Q: The target is a MazG-like nucleotide pyrophosphohydrolase: MTITPSTVEALRELQQTCGDTAASKGFHDDRPVEGPELANWQGNKLLLIVSEVVEAHDEIRNGKAATKTYYPTSVGVDTGAPHKPEGVPSEIADAVIRCFDFAYTEGFDLAGIIAEKLIYNASRERLHGKKF

The starting nanobody is: QVQLVESGGGLVQAGGSLRLSCAASGSNVDITTYGWYRQAPGKQRDFLAVIGRGGSTIYADSVKGRFTISRDNAKNTAYLQMNSLKVEDTAVYYCAAISKSNPDYVYWGQGTQVTVSS

Predicted starting complex, target first:
């Protein structure tokens, strides 16, 4: 079973939203045009993705359930503003948002690649035998 | 703002060991993630290791088993213990950090030179 064309389009819309939001906050303004500086900039963005995954792992190491989203209440001013989500699902969401933003700045269609990978993965024979 | 200062680099013979330190200072020094990278002349920066606040680690395959990243949260300092050094490990070593207060920015140190002689 592959994902539907409407699902692929929804993911493309998500990529656009993630990229536009980051751009509106100036997070792409310092992107170099080419060369080693661009590679370093790209590496920085990838490190930010890795840090979200490490933070998710740290939540588990601190005894939080992998499904727990929580909202700290330590707001110093009672404004009624939404509390920041925290926990493994929140960190995973942050990682996904950064992945779509990266695809946006680097000009590739992450939704299309996901669809292609799902088709490939579904077509593979099960590799049975020992764990490796 | 966070400043990172690496130390502990120098000249060492192949097979030897070095321990690098990365001291973080400044306002709101609540570091979620430290990383170590290295860069040889004319090359891109190579990823070596990262460590999260709670001790989760990831290593590059090229250094797994020889290098160990650690951190002391009370001192706002990360370390890279490098054992069984090879001539190929010669590079400038950089510390990276991501703070809780500025999660969209990666801070970098100025680097420390490690030279491994045969």
């Amino acid at each position: 079973m592959t994902i539907t064309p409407s699902t692929v389009e929804a993911l493309r819309e998500l990529q656009q939203t993630c990229g536009d939001t980051a751009a509106s906050k100036g997070f792409h303004d310092d992107r170099p045009v080419e060369g080693p500086e661009l590679a370093n900039w790209q590496g920085n963005k990838l490190l930010l993705i890795v840090s979200e995954v490490v933070e998710a792992h740290d939540e588990i190491r601190n005894g939080k359930a992998a499904t727990k989203t929580y909202y700290p209440t330590s707001v110093g001013v009672d404004t009624g503003a939404p509390h920041k989500p925290e926990g493994v699902p929140s960190e995973i969401a942050d990682a996904v948002i950064r992945c779509f933003d990266f695809a946006y700045t680097e000009g590739f269609d992450l939704a299309g690649i996901i669809a292609e990978k799902l088709i490939y993965n579904a077509s593979r024979e099960r590799l049975h035998g020992k764990k490796f | 703002q966070v400043q990172l200062v690496e130390s502990g680099g120098g000249l060492v013979q192949a097979g030897g060991s070095l321990r690098l330190s990365c001291a973080a200072s400044g306002s709101n020094v609540d570091i979620t993630t430290y990383g170590w990278y290295r860069q040889a002349p004319g090359k891109q920066r190579d990823f070596l290791a990262v460590i999260g606040r709670g001790g989760s680690t990831i290593y590059a395959d090229s250094v797994k088993g020889r290098f160990t990243i650690s951190r002391d949260n009370a001192k706002n300092t990360a370390y890279l213990q490098m054992n069984s050094l090879k001539v190929e490990d010669t590079a400038v070593y950089y510390c990276a950090a991501i703070s809780k207060s500025n999660p969209d920015y990666v801070y970098w140190g100025q680097g420390t030179q490690v030279t491994v002689s045969s």

How does it sit?

A: Every structure and binding outcome here is a computed prediction, with no assay behind it. Numbering runs sequentially along each chain. The binder lies against target helices. CDR1 touches target S51 and E55, while CDR2 hydrogen-bonds to H57, D58 and R61. CDR3 covers target L47 and L48 and reaches F27 and R98, with framework residues contacting N44 and L47.

Q: If the starting design, our first reference, acquires G54A, which way does binding move?

A: Upward, by prediction. This CDR2 residue keeps its backbone hydrogen bonds to target D58 and R61, and the new methyl rests against D58, perhaps filling a small gap. Binder I58 gains contact with target V54, although binder S56 loses its hydrogen bond to H57. G54A joins the reference.

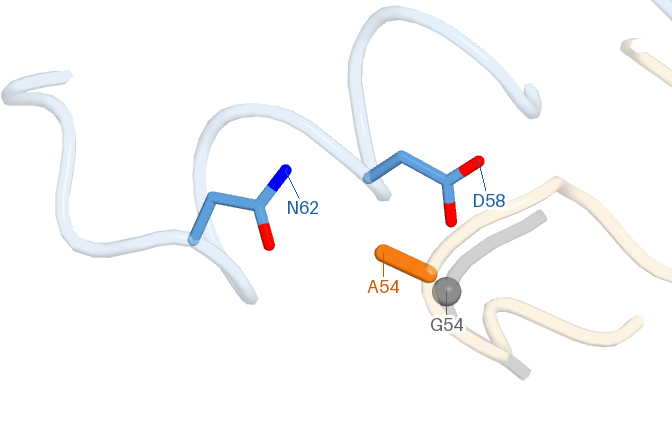
G54A near target D58 and N62, with the old side chain gray, the new one orange and target residues blue. Here and below, any dashes link polar atoms that lie close in one sampled model; some don't hold up in repeat predictions, and the text doesn't count them.

Q: Would dropping G52F from the panel mean missing a better binder?

A: No, predicted binding falls sharply. This CDR2 glycine only grazes target V54 and D58, and phenylalanine yields no reliable pose. There is probably too little room for a ring.

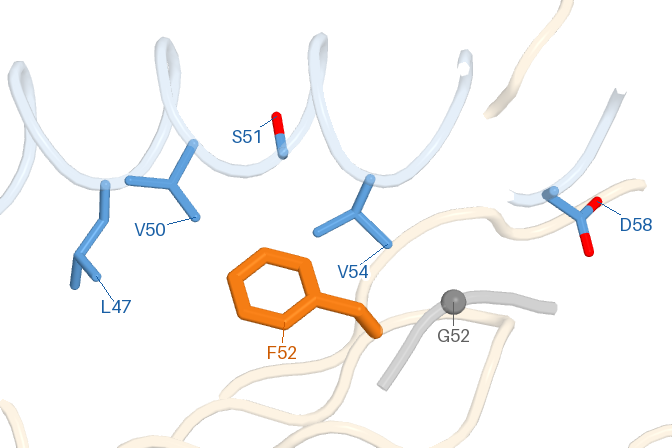
G52F near target L47, V50, S51, V54 and D58.

Q: Is G52S+S101V+D104Y an improvement or a regression?

A: A large predicted regression, with no dependable pose. In CDR3, S101 has no steady target contact, whereas D104 lies against target F27 and forms a salt bridge with R98. Tyrosine gives up that charge, but the trial cannot single out a culprit.

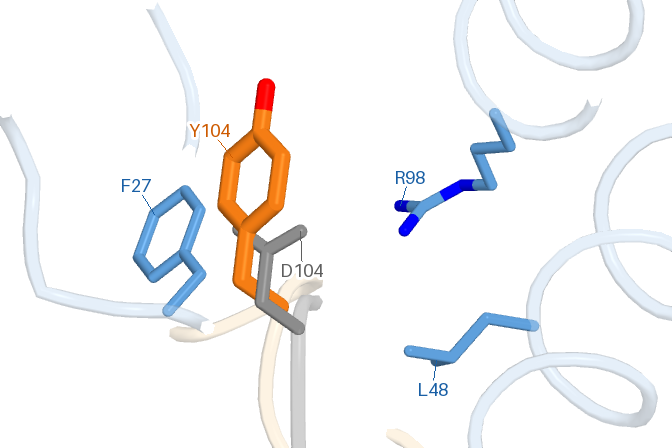
D104Y near target F27, L48 and R98.

Q: How does T32I compare with the reference?

A: It probably matches it. In CDR1, threonine skims target E55, whereas isoleucine packs against it, and binder T33 gains a hydrogen bond to target S51. These contacts bring no clear advantage, so T32 stays.

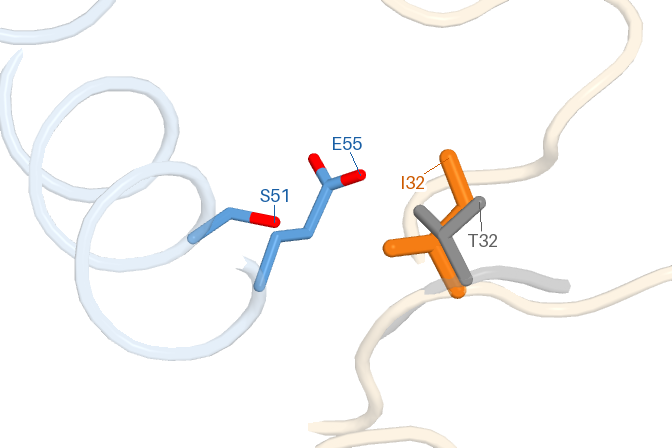
T32I near target S51 and E55.

Q: Before I order T33I, does it hurt binding?

A: No, it is predicted to be neutral. Isoleucine keeps threonine's contact with target S51 and also reaches V54. The lost hydroxyl may offset that extra nonpolar contact, and the reference is unchanged.

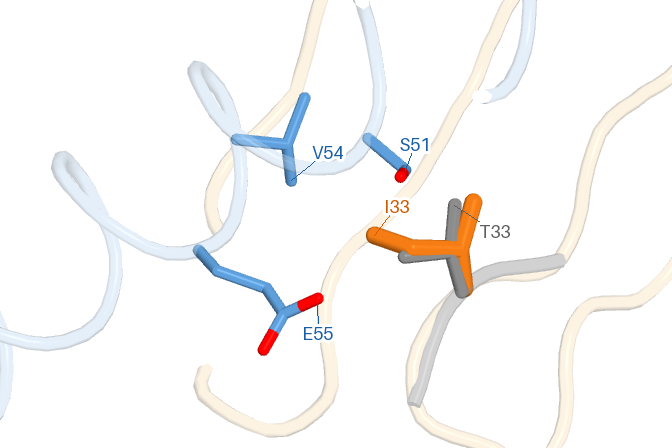
T33I near target S51, V54 and E55.

Q: Does I58W damage the interface?

A: No, modelled binding holds. This CDR2 position trades contact with target V54 for V53, and binder T32 settles against E55. One hydrophobic contact seems to replace another, so I58 stays.

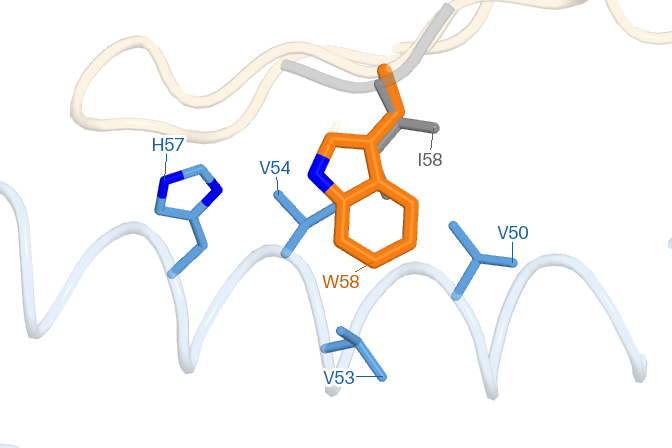
I58W near target V50, V53, V54 and H57.

Q: Suppose the reference acquires G52S alone. Where does binding go?

A: Downward, most likely. Unlike glycine, serine packs against target V54 and hydrogen-bonds to D58. Binder Q44 also meets target A39, and binder S56 regains its bond to H57. However, S56 loses its backbone-mediated bonds with D58. Even a small side chain at 52 may displace the loop.

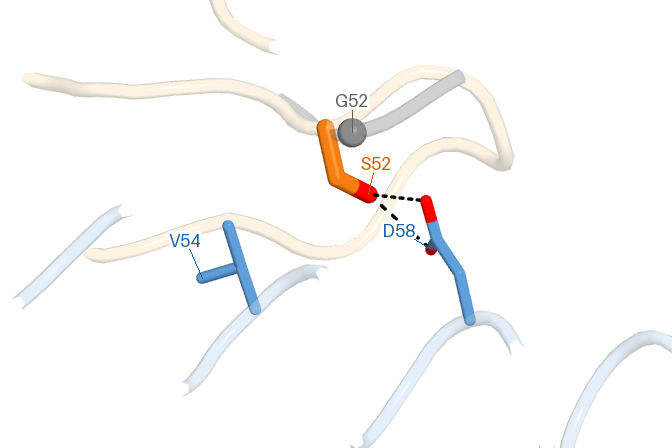
G52S near target V54 and D58.

Q: If I skip V106F, do I miss a better binder?

A: No, predicted binding is far weaker, with no credible pose. This CDR3 valine nestles against target N44, L47 and L48, where phenylalanine is probably too bulky.

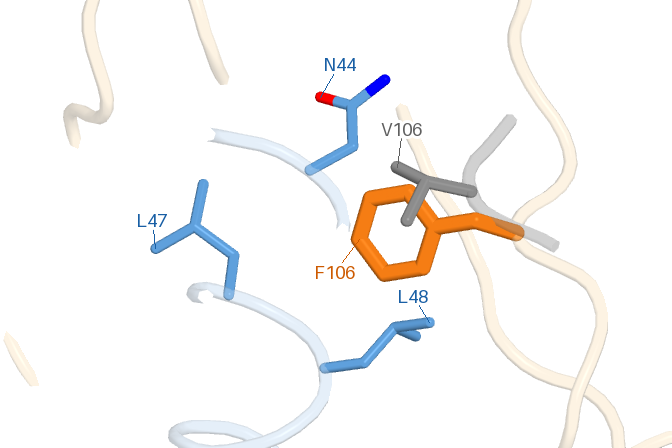
V106F near target N44, L47 and L48.

Q: Is I51Y+S56V+P103Y a step forward or back?

A: A long step back in the prediction, leaving no reliable pose. In the reference, binder I51 brushes target V54, S56 hydrogen-bonds to D58, and the P103 backbone bonds to R98. Added bulk or the lost hydroxyl could be responsible, but their effects are inseparable here.

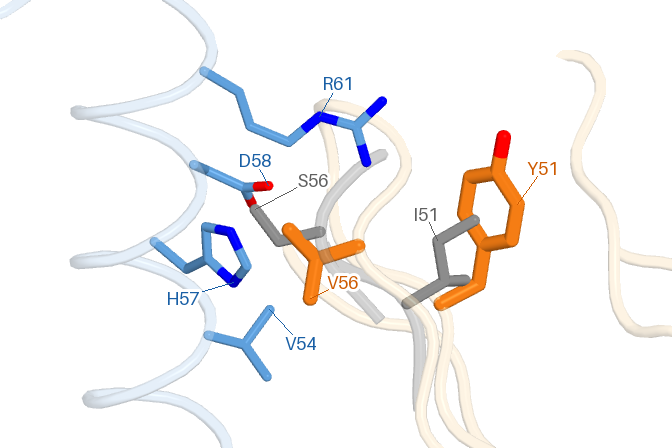
S56V and I51Y near target V54, H57, D58 and R61.

Q: How does T32N+I51M+V106W measure up?

A: It is expected to fall far short, again without a trustworthy pose. Binder T32 and I51 make only glancing contacts with target E55 and V54. Tryptophan crowding the target leucines would fit the V106F result, though this trial does not isolate it.

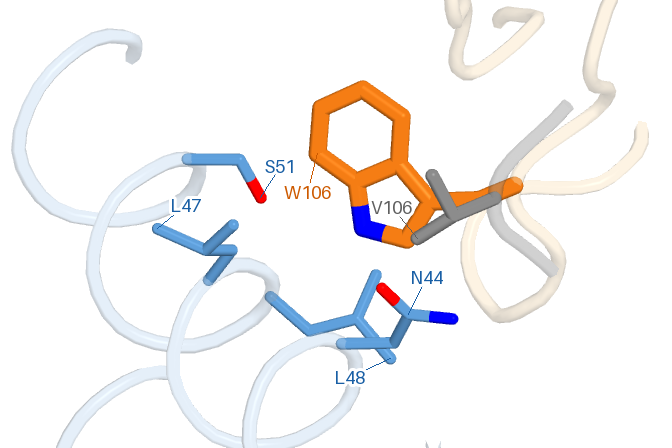
V106W near target N44, L47, L48 and S51.

Q: Would ordering G55E cost me any binding?

A: Essentially none is predicted, nor any gain. Like glycine, glutamate stays at the fringe of target D58 and R61, forming no salt bridge. Framework W108 loses its packing against target N44. The substitution is left behind.

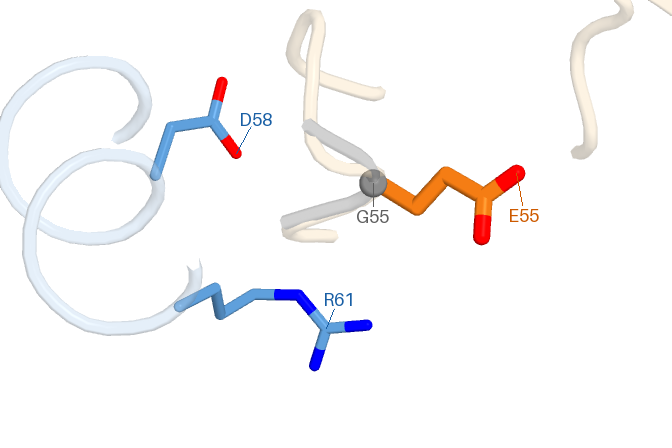
G55E near target D58 and R61.

Q: Does R53K+G55S+D104N harm the interface?

A: No, it likely benefits binding. Binder K53 keeps the backbone bond to target D58, and S55 remains peripheral. N104 still lies against target F27 but replaces the R98 salt bridge with a hydrogen bond, while binder W108 loses its packing on N44. The contacts do not explain the gain, and no one substitution can take credit. All three enter the reference.

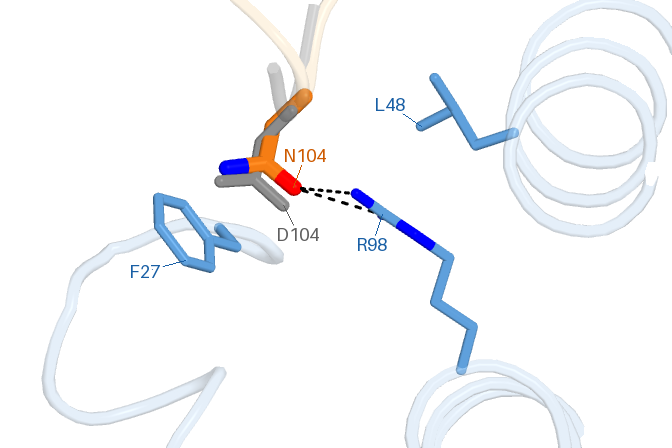
D104N near target F27, L48 and R98.

Q: If that reference acquires P103D, which way does binding shift?

A: Probably nowhere. Proline and aspartate both hydrogen-bond to target R98 through the backbone, and the added charge forms no salt bridge. P103 stays.

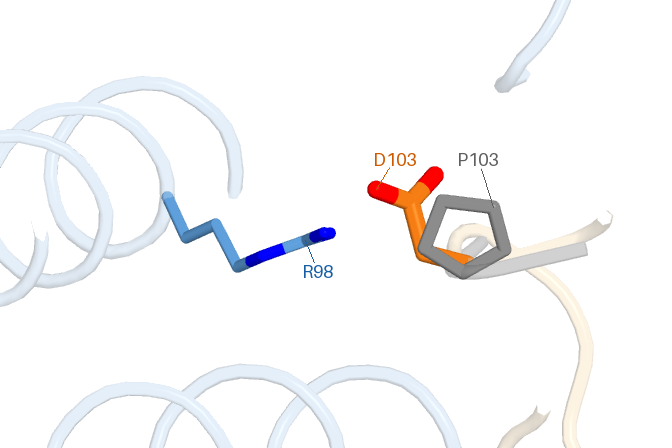
P103D near target R98.

Q: Would leaving out T32I on this reference mean missing a better binder?

A: Yes, it is now predicted to bind better. As before, isoleucine turns a glancing touch on target E55 into packing, and binder T33 gains a hydrogen bond to S51. The contacts do not show why the outcome differs, though the intervening substitutions may matter. T32I is carried forward.

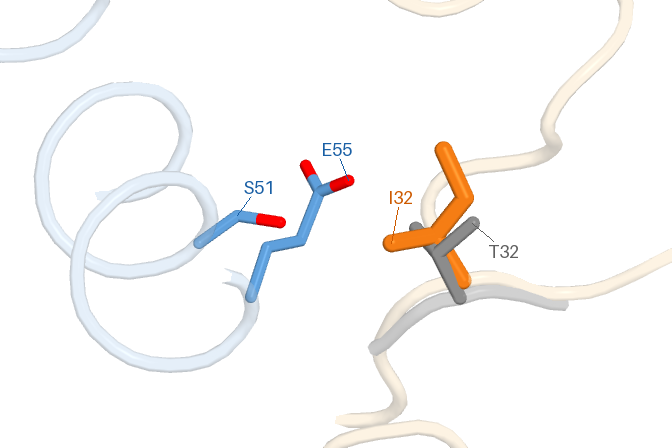
T32I near target S51 and E55.

Q: Is S56A an improvement or a regression?

A: Neither, it is computed to be on par. Alanine loses serine's side-chain hydrogen bonds to target D58 but keeps the backbone bond and the packing against H57 and D58. The hydroxyl appears dispensable, though S56 remains.

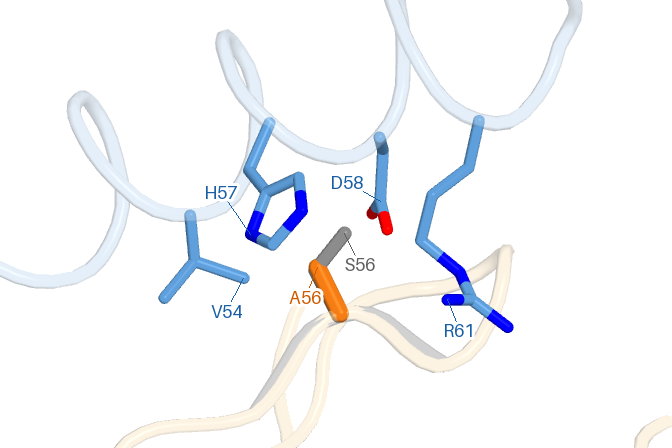
S56A near target V54, H57, D58 and R61.

Q: How does A96V fare against the reference?

A: It probably outperforms it. At the base of CDR3, alanine hardly reaches target L47, while valine packs against it, plausibly burying more hydrophobic surface. Framework R45 gains contact with target N40, and binder V50 loses contact with target V50. A96V is kept.

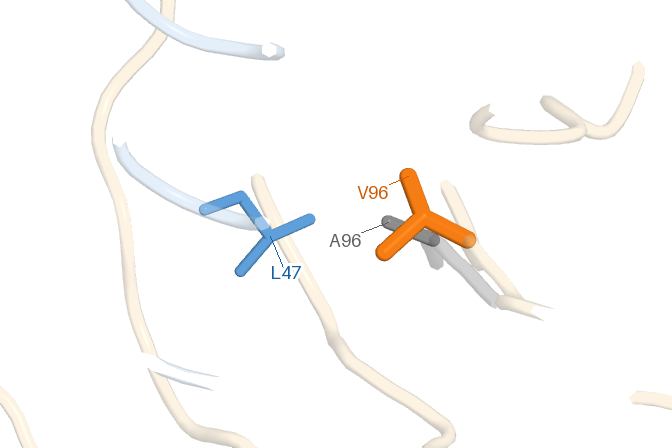
A96V near target L47.

Q: Before S56F goes on the order sheet, does it hurt binding?

A: Yes, predicted binding suffers. The ring lies against target V54 and H57, but this position loses every hydrogen bond to D58. Binder T33 and I58 also lose their packing on target S51 and V54. Since alanine is tolerated, bulk is the likelier cause than the missing hydroxyl.

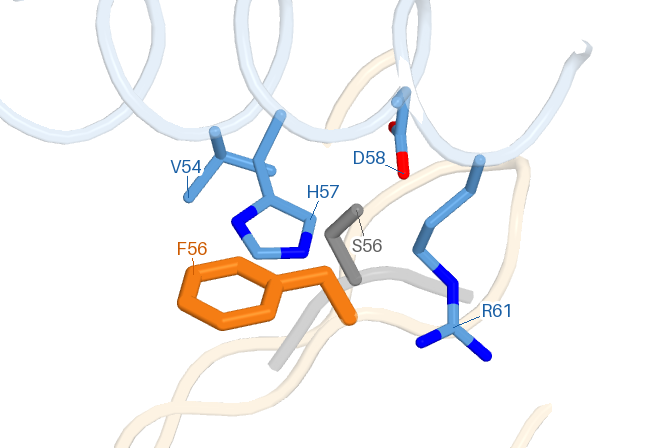
S56F near target V54, H57, D58 and R61.

Q: Does I32M weaken the interface?

A: Yes, it likely does. Isoleucine rests on target E55, whereas methionine makes no steady contact. A flexible, unbranched chain may hold that spot less well, so I32 stays.

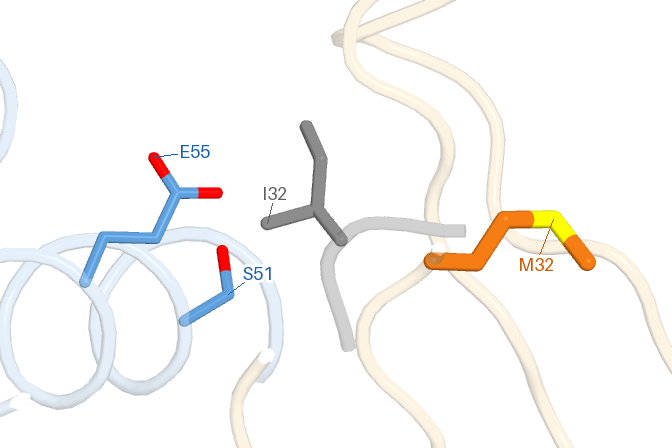
I32M near target S51 and E55.

Q: Which design is best overall?

A: The one carrying T32I+R53K+G54A+G55S+A96V+D104N, which has a confidently modelled interface and is predicted to bind far better than the start: QVQLVESGGGLVQAGGSLRLSCAASGSNVDIITYGWYRQAPGKQRDFLAVIGKASSTIYADSVKGRFTISRDNAKNTAYLQMNSLKVEDTAVYYCVAISKSNPNYVYWGQGTQVTVSS

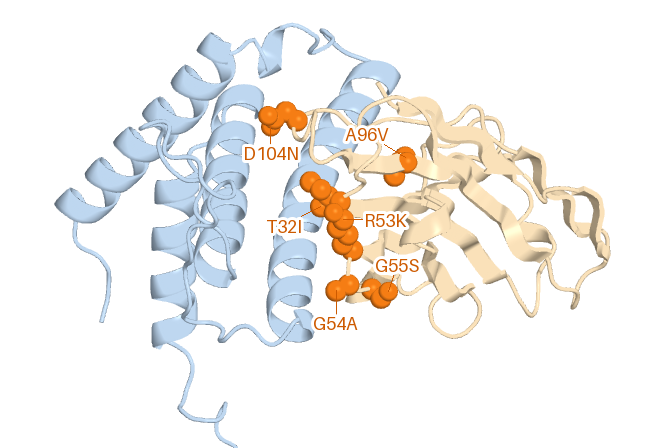
The final complex, with the target pale blue, the binder pale orange and side chains that differ from the start as orange spheres.

Q: What does this target want from a binder?

A: The predictions favor compact hydrophobic side chains over target L47 and L48, supplied by binder V96, I98 and V106, with Y37 alongside and W108 hydrogen-bonding to target N44. Around target D58 and R61, they favor a close CDR2 backbone, with glycine at binder 52, alanine at 54, and serine or alanine at 56.

In CDR1, isoleucine at 32 suits target E55 in the final background, with T33 bonding to target S51. Target R98 takes hydrogen bonds from the backbone of binder 103 and from N104, which also covers target F27, so a salt bridge seems unnecessary.

Binder positions 33, 55, 58 and 103 tolerate the single substitutions tried, without predicted gain. The changes to avoid are aromatic rings at binder 52, 56 and 106, even serine at 52, and methionine at 32. Modest additions that preserve the backbone hydrogen bonds look most promising.